# Substitutions at the interface of a nanobody and a BD-FAE-like protein

The binder, a 119-residue nanobody (VHH), covers a patch of loops and adjoining helix on a BD-FAE-like domain-containing protein from Actinomycetes. This surface is rich in glycine, alanine and proline, with a few charged side chains among them.

Target sequence: MSAHVFAEPAGSGPLRLDLHLPTAHDPLGSLPPLVVFVHGGGWRAGDRGTFVPTMHGEPSPFARIAAAGMAVASVDYRLSGDAVFPAQVDDVRAALAWLRAHAGDLGVDGSRVVLWGESAGATLAALVALEPDSGVSGLVDWYGPADLEALAAALGQSADPATREAGWLGHPISADPARARAASPRHQVRPGAPPTLIAHGLADEAVPHSQSELFAATLTGVGAPVELTLVPAAGHLWQGDVDRDSLLEAAIAFCVRVLR

Starting binder sequence: QLQLVESGGGLVQPGGSLRLSCEASGSTFSKLGLAWYRQAPGKQRELVAWINIVNVAGYADSVKGRFTISRDNAKNTVYLQMNSLRPEDTAIYYCAAIDFGGERVETHWGKGTPVTVSS

Numbering is sequential along each chain and follows no antibody scheme. Nothing here is measured: all structures and effects on binding are model predictions.

At the start, CDR1 meets target G81 and D82, CDR2 covers target D82–V84, P161 and G170–P172, and CDR3 engages target R44, P161, A162, R164 and G167. Framework L47 also touches target P161. Each step makes substitutions in the incumbent, the best binder so far, and is compared with it.

## V54Y/F100D

V54 in CDR2 only grazes target V84, while F100 in CDR3 lies against target R44 and G167. With V54Y/F100D, the binder is predicted to hold the target far less firmly, and the starting design stays. The variant cannot be placed reliably. Trading an aromatic ring for a short acid plausibly removes useful packing, although Y54 may also contribute.

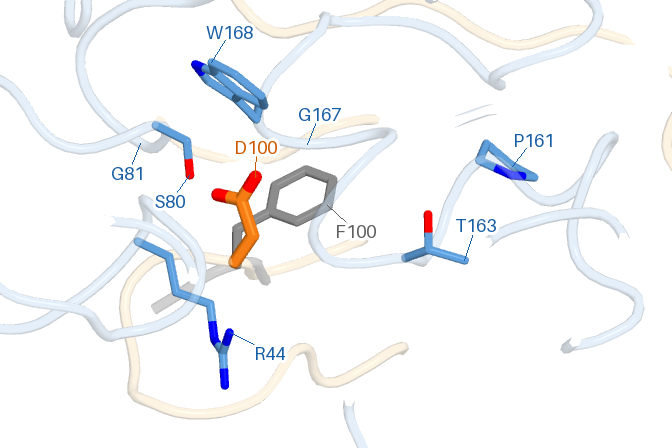
F100D is laid onto the earlier pose near target R44 and G167, with the old side chain gray, the new one orange and target residues blue. In every panel, a dashed line is a polar contact in that particular model; the description keeps to bonds found in a majority of the models.

## K31Q/W50Y

K31 in CDR1 touches target G81 and forms a salt bridge with D82; W50 in CDR2 rests on target P161, H171 and P172. Once K31Q/W50Y is introduced, the modelled interaction weakens sharply, and the pair is dropped. No dependable binding geometry emerges. Glutamine lacks the charge for a salt bridge and tyrosine covers less surface than tryptophan, so either could be responsible.

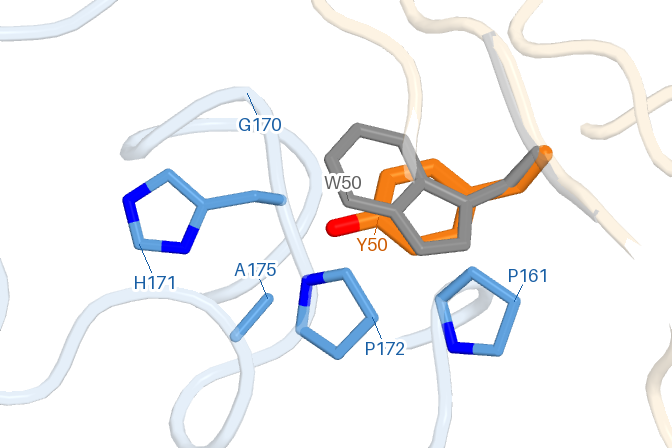
W50Y is overlaid on the earlier pose beside target P161, H171 and P172.

## K31L/E103Q

Binder K31 pairs with target D82, and E103 in CDR3 hydrogen-bonds through its backbone to target R44. With K31L/E103Q in place, predicted affinity falls steeply, so the incumbent stands. The variant's placement is uncertain. Because glutamine can offer the same backbone bond, loss of the lysine's charge is the likelier cause, though it is not isolated.

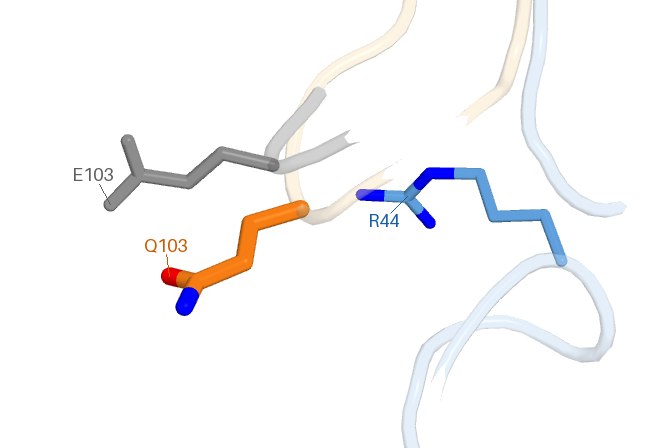
E103Q is shown on the earlier pose with target R44.

## W50E/V105L

Binder W50 spans target P161, H171 and P172, and V105 in CDR3 sits against target R44, A162 and R164. Against the incumbent, W50E/V105L likely loses heavily on computed binding and is discarded. The model settles on no clear arrangement. Glutamate is probably a poor partner for proline rings, and leucine may fit differently from valine.

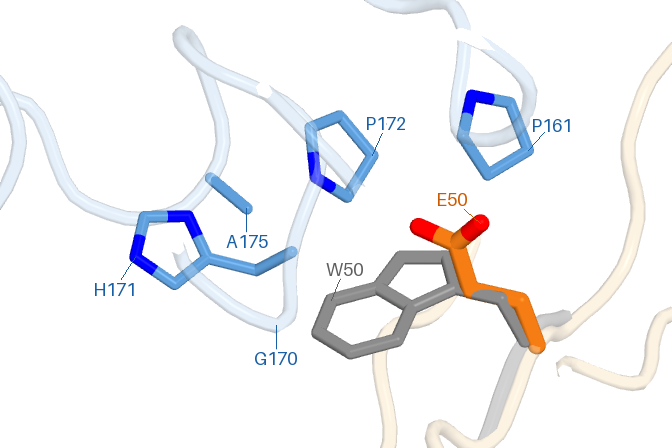
W50E is superimposed on the earlier pose near target P161, H171 and P172.

## N52L/T107I

N52 in CDR2 lies against target G170 and hydrogen-bonds to its backbone, whereas T107 in CDR3 merely brushes target A162. Introducing N52L/T107I greatly decreases predicted affinity, and neither substitution is kept. The new contacts cannot be assigned. Leucine's side chain cannot hydrogen-bond, which suggests a cause without excluding an effect of I107.

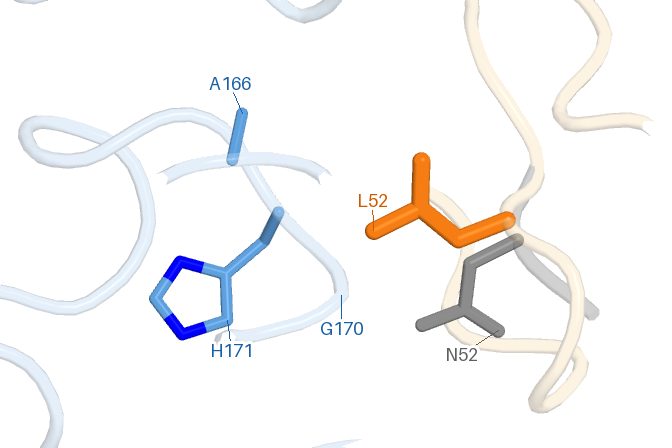
N52L is laid onto the earlier pose beside target A166, G170 and H171.

## I53N/E103A

I53 in CDR2 covers target D82, A83 and V84, and the backbone of binder E103 bonds to target R44. With I53N/E103A, the binder is expected to hold the target less firmly, and the incumbent remains. A103 preserves the backbone bond, while N53 exchanges its predecessor's packing for a hydrogen bond to the target G81 backbone. That bond may not repay the lost nonpolar contact, although removing the E103 charge could also matter.

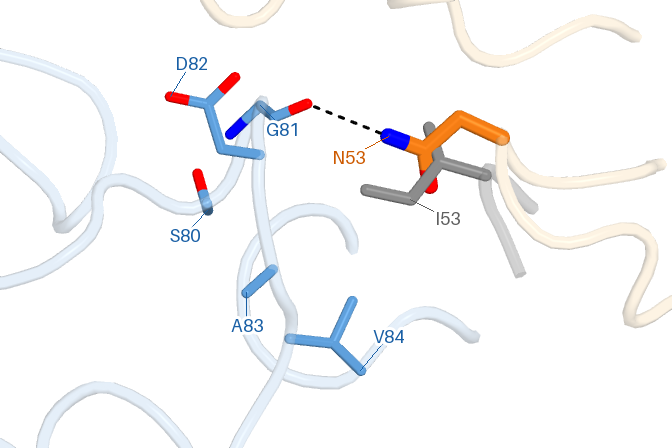
I53N is shown against the target loop from S80 to V84.

## W50F/I53R

Both positions lie in CDR2, with W50 on target P161, H171 and P172 and I53 on target D82–V84. Once W50F/I53R is introduced, the predicted interaction weakens greatly, and the variant is set aside. It has no trustworthy pose. A smaller ring and a long, charged side chain may each disturb close nonpolar packing.

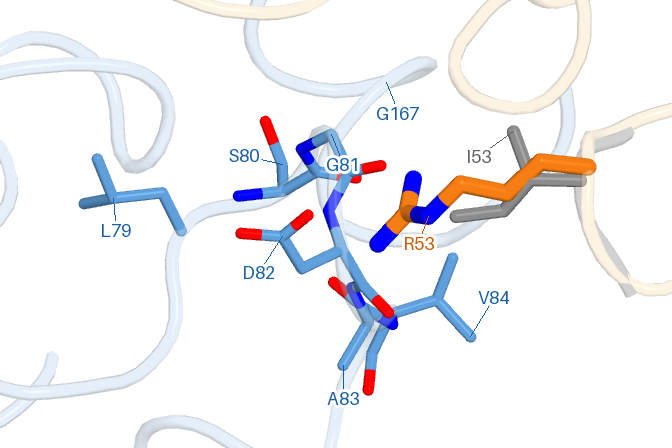
I53R is overlaid on the earlier pose near target D82, A83 and V84.

## F100E

This step changes only binder F100, the ring against target R44 and G167. With glutamate there, affinity is expected to drop steeply, so phenylalanine stays. The model finds no convincing placement. An acid might seem suited to the target's arginine, but the position appears to need aromatic packing more than a complementary charge.

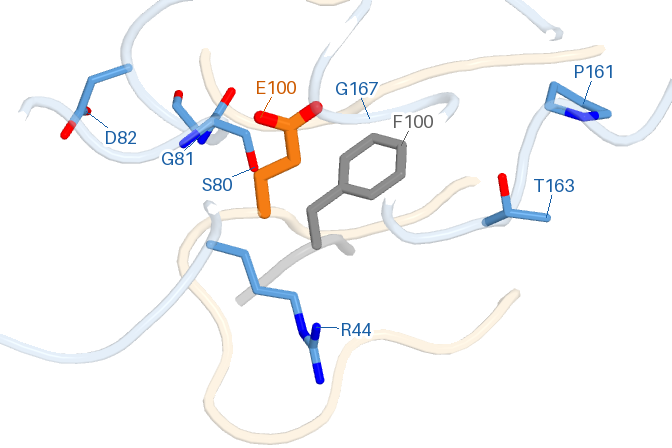
F100E is shown on the earlier pose among target R44, P161 and G167.

## W50L/R104K

Binder W50 contacts target P161, H171 and P172, while R104 in CDR3 scarcely reaches target R44. Against the incumbent, W50L/R104K likely loses on predicted binding by a wide margin and is dropped. Its geometry is unresolved. Since R104K is conservative and peripheral, suspicion falls on losing the broad indole ring, though the pair does not separate the two.

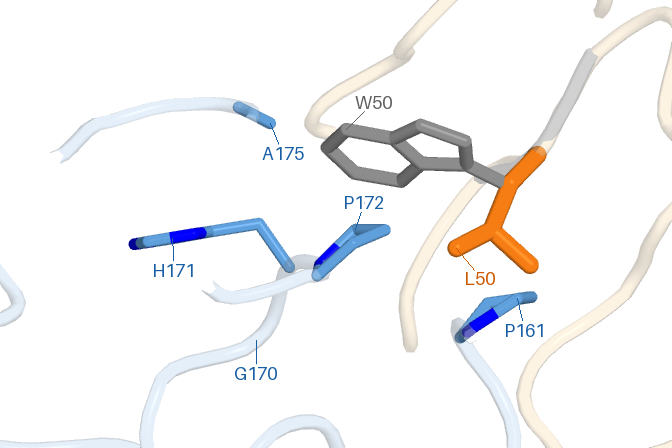
W50L is superimposed on the earlier pose beside target P161, H171 and P172.

## F100Y

A hydroxyl is added to binder F100, which contacts target R44 and G167. Introducing F100Y increases predicted affinity, and the variant becomes the incumbent. Y100 stays against G167 and hydrogen-bonds to the target P161 backbone, while binder V105 gains contact with target T163. In this background, tyrosine probably helps by retaining the ring while reaching an available backbone group.

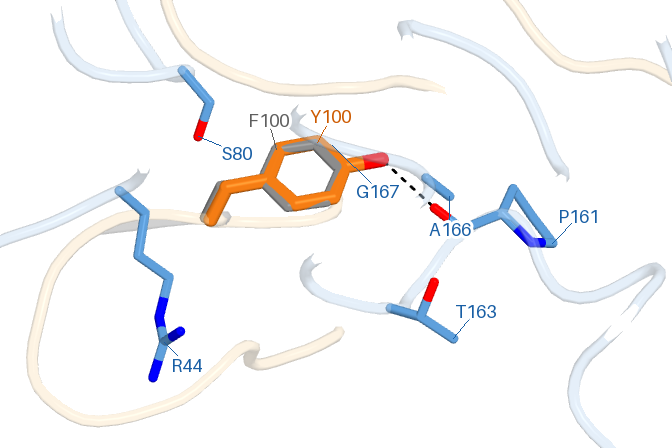
F100Y is shown with target R44, P161, T163 and G167.

## V105Y

Binder V105 now nestles against target A162, T163 and R164, where a loop enters a helix. With V105Y, the binder is predicted to grip the target far less firmly, and the F100Y design remains the incumbent. No reliable complex emerges. The tyrosine ring is probably too bulky for a site that accommodates a compact, branched side chain.

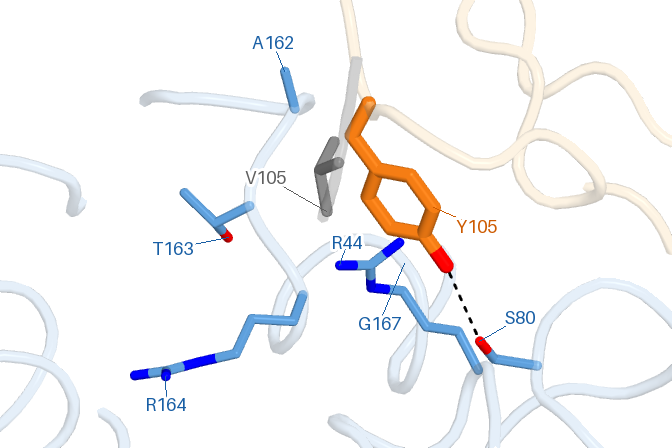
V105Y is shown near target R44, A162, T163 and R164.

## K31L/I53Y

Both binder residues face one target loop: K31 touches G81 and pairs with D82, and I53 covers D82–V84. Once K31L/I53Y is introduced, the computed interaction weakens sharply, and the pair is rejected. Y53 contacts D82 and V84 and hydrogen-bonds to the A83 and V84 backbone, but L31 only skims G81. The lost salt bridge may outweigh the new bonds, or the tyrosine may carry a cost of its own.

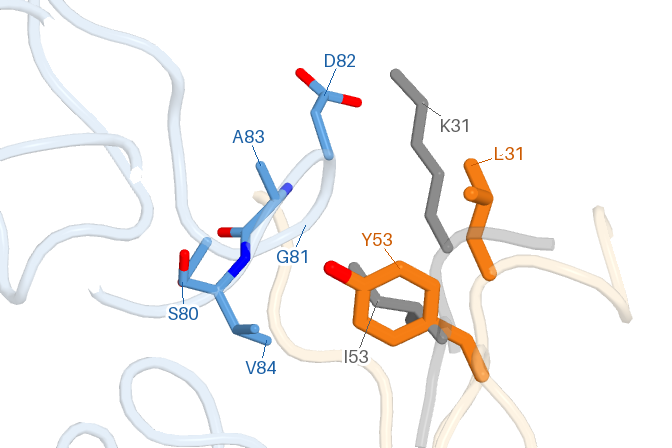
K31L/I53Y is shown along target S80 to V84.

## V56W/G102S

V56 in CDR2 has no persistent target contact, and G102 in CDR3 bonds through its backbone to target R44. Given V56W/G102S, affinity is expected to increase, and both substitutions are carried forward. W56 reaches target V84, H171 and the helical R179, while S102 keeps the backbone bond. The added tryptophan surface is the likelier source of the gain, although the changes arrive together.

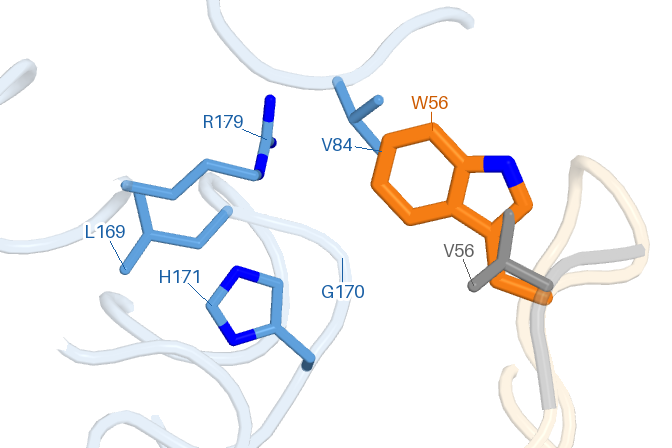
V56W is shown with target V84, H171 and R179.

## G33F/V105I

G33 in CDR1 makes no lasting contact, whereas binder V105 touches target R44, A162, T163 and R164. Against the incumbent, G33F/V105I likely wins on modelled binding and takes its place. F33 settles against target P161, and I105 meets the same residues as valine did. A ring against proline and a slightly fuller aliphatic fit could each contribute.

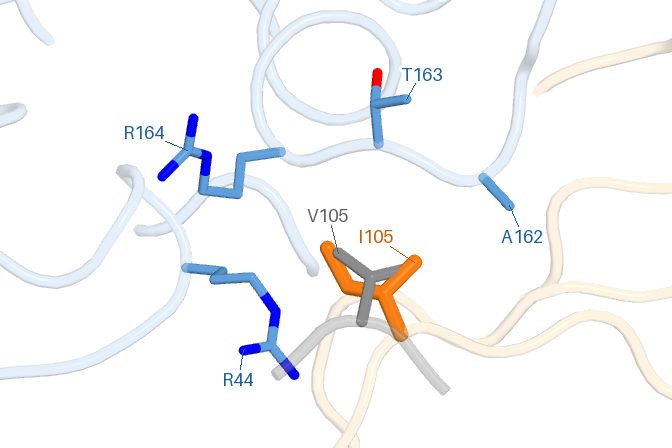
V105I is shown beside target R44, A162, T163 and R164.

## A57S/Y100F

A57 in CDR2 has no stable target partner. Binder Y100 touches target G167 and hydrogen-bonds to the P161 backbone and, through its own backbone, to R44. Introducing A57S/Y100F leaves predicted affinity about unchanged, so the incumbent stays. S57 likewise finds no partner. F100 keeps the R44 and G167 contacts but loses the P161 bond, and binder E103 loses its bond to R44. The contacts do not explain the tie, which suggests the hydroxyl is dispensable in this setting.

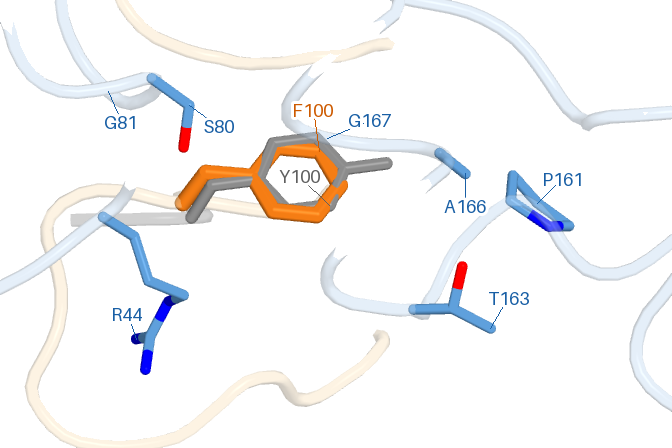
Y100F is shown among target R44, P161 and G167.

## S102G/R104A

Binder S102 bonds to target R44 through its backbone, and binder R104 makes only glancing contact with that residue. With S102G/R104A, the binder is predicted to hold the target about as firmly, and the incumbent is retained. G102 and A104 reproduce those contacts. Neither side chain appears important, consistent with W56 supplying the earlier gain.

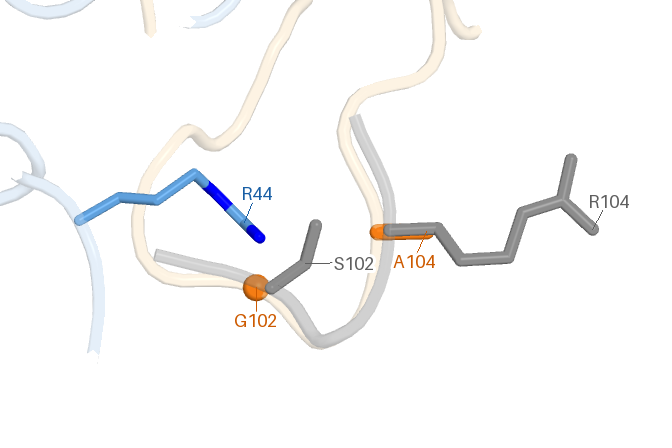
S102G/R104A is shown with target R44.

## Y100F/I105V

Binder Y100 engages target R44, P161 and G167, and I105 lies against target R44 and A162–R164. Once Y100F/I105V is introduced, the modelled interaction weakens greatly, and the incumbent stands. F100 retains only G167, and V105 only R44 and A162. Because Y100F is tolerated alongside A57S, the cost plausibly comes from shortening I105 or from loosening both CDR3 positions together.

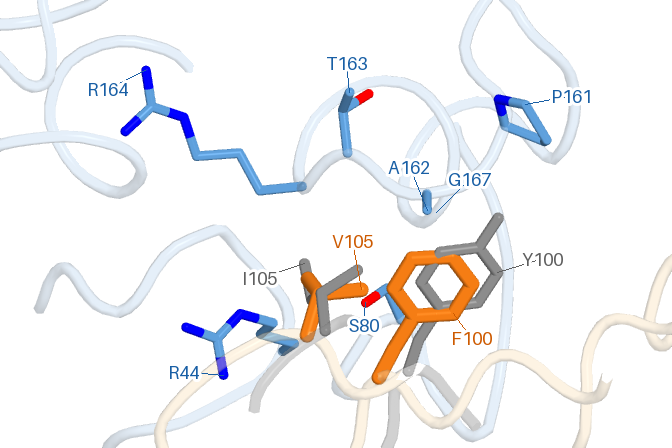
Y100F/I105V is shown with target R44, P161–R164 and G167.

## The best design: G33F/V56W/F100Y/G102S/V105I

The best design is predicted to bind far better than the starting one, and its interface is modelled with confidence.

Final binder sequence: QLQLVESGGGLVQPGGSLRLSCEASGSTFSKLFLAWYRQAPGKQRELVAWINIVNWAGYADSVKGRFTISRDNAKNTVYLQMNSLRPEDTAIYYCAAIDYGSERIETHWGKGTPVTVSS

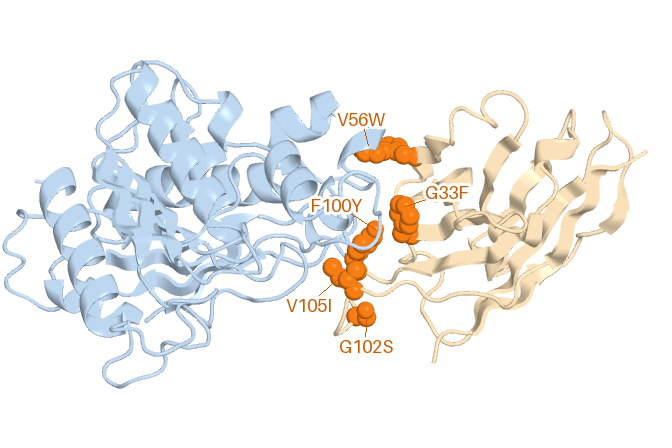
The whole complex is shown with the target pale blue, the binder pale orange and the side chains that differ from the start as orange spheres.

## What this target wants from a binder

The predictions favor aromatic side chains over the target's prolines and neighbouring residues: binder F33 on P161, W50 on H171 and P172, W56 on V84 and R179, and Y100 on G167. Tyrosine at 100 also bonds to the P161 backbone, though phenylalanine can suffice with I105 present. Branched aliphatic residues complete the packing, with I53 on target D82 and V84, I98 on P161 and A162, and I105 on R44 and A162–R164.

The favored polar anchors are binder K31, paired with target D82, and binder N52, bonded to the target G170 backbone. CDR3 hydrogen-bonds to target R44 through its backbone, and the side chains at 102 and 104 appear to allow some variation.

The predictions disfavor an acid at 100 and a bulky ring at 105. Every variant that replaces K31, W50, N52 or I53 also fares worse, even when it gains hydrogen bonds, so these residues are best retained, although that evidence comes entirely from paired substitutions.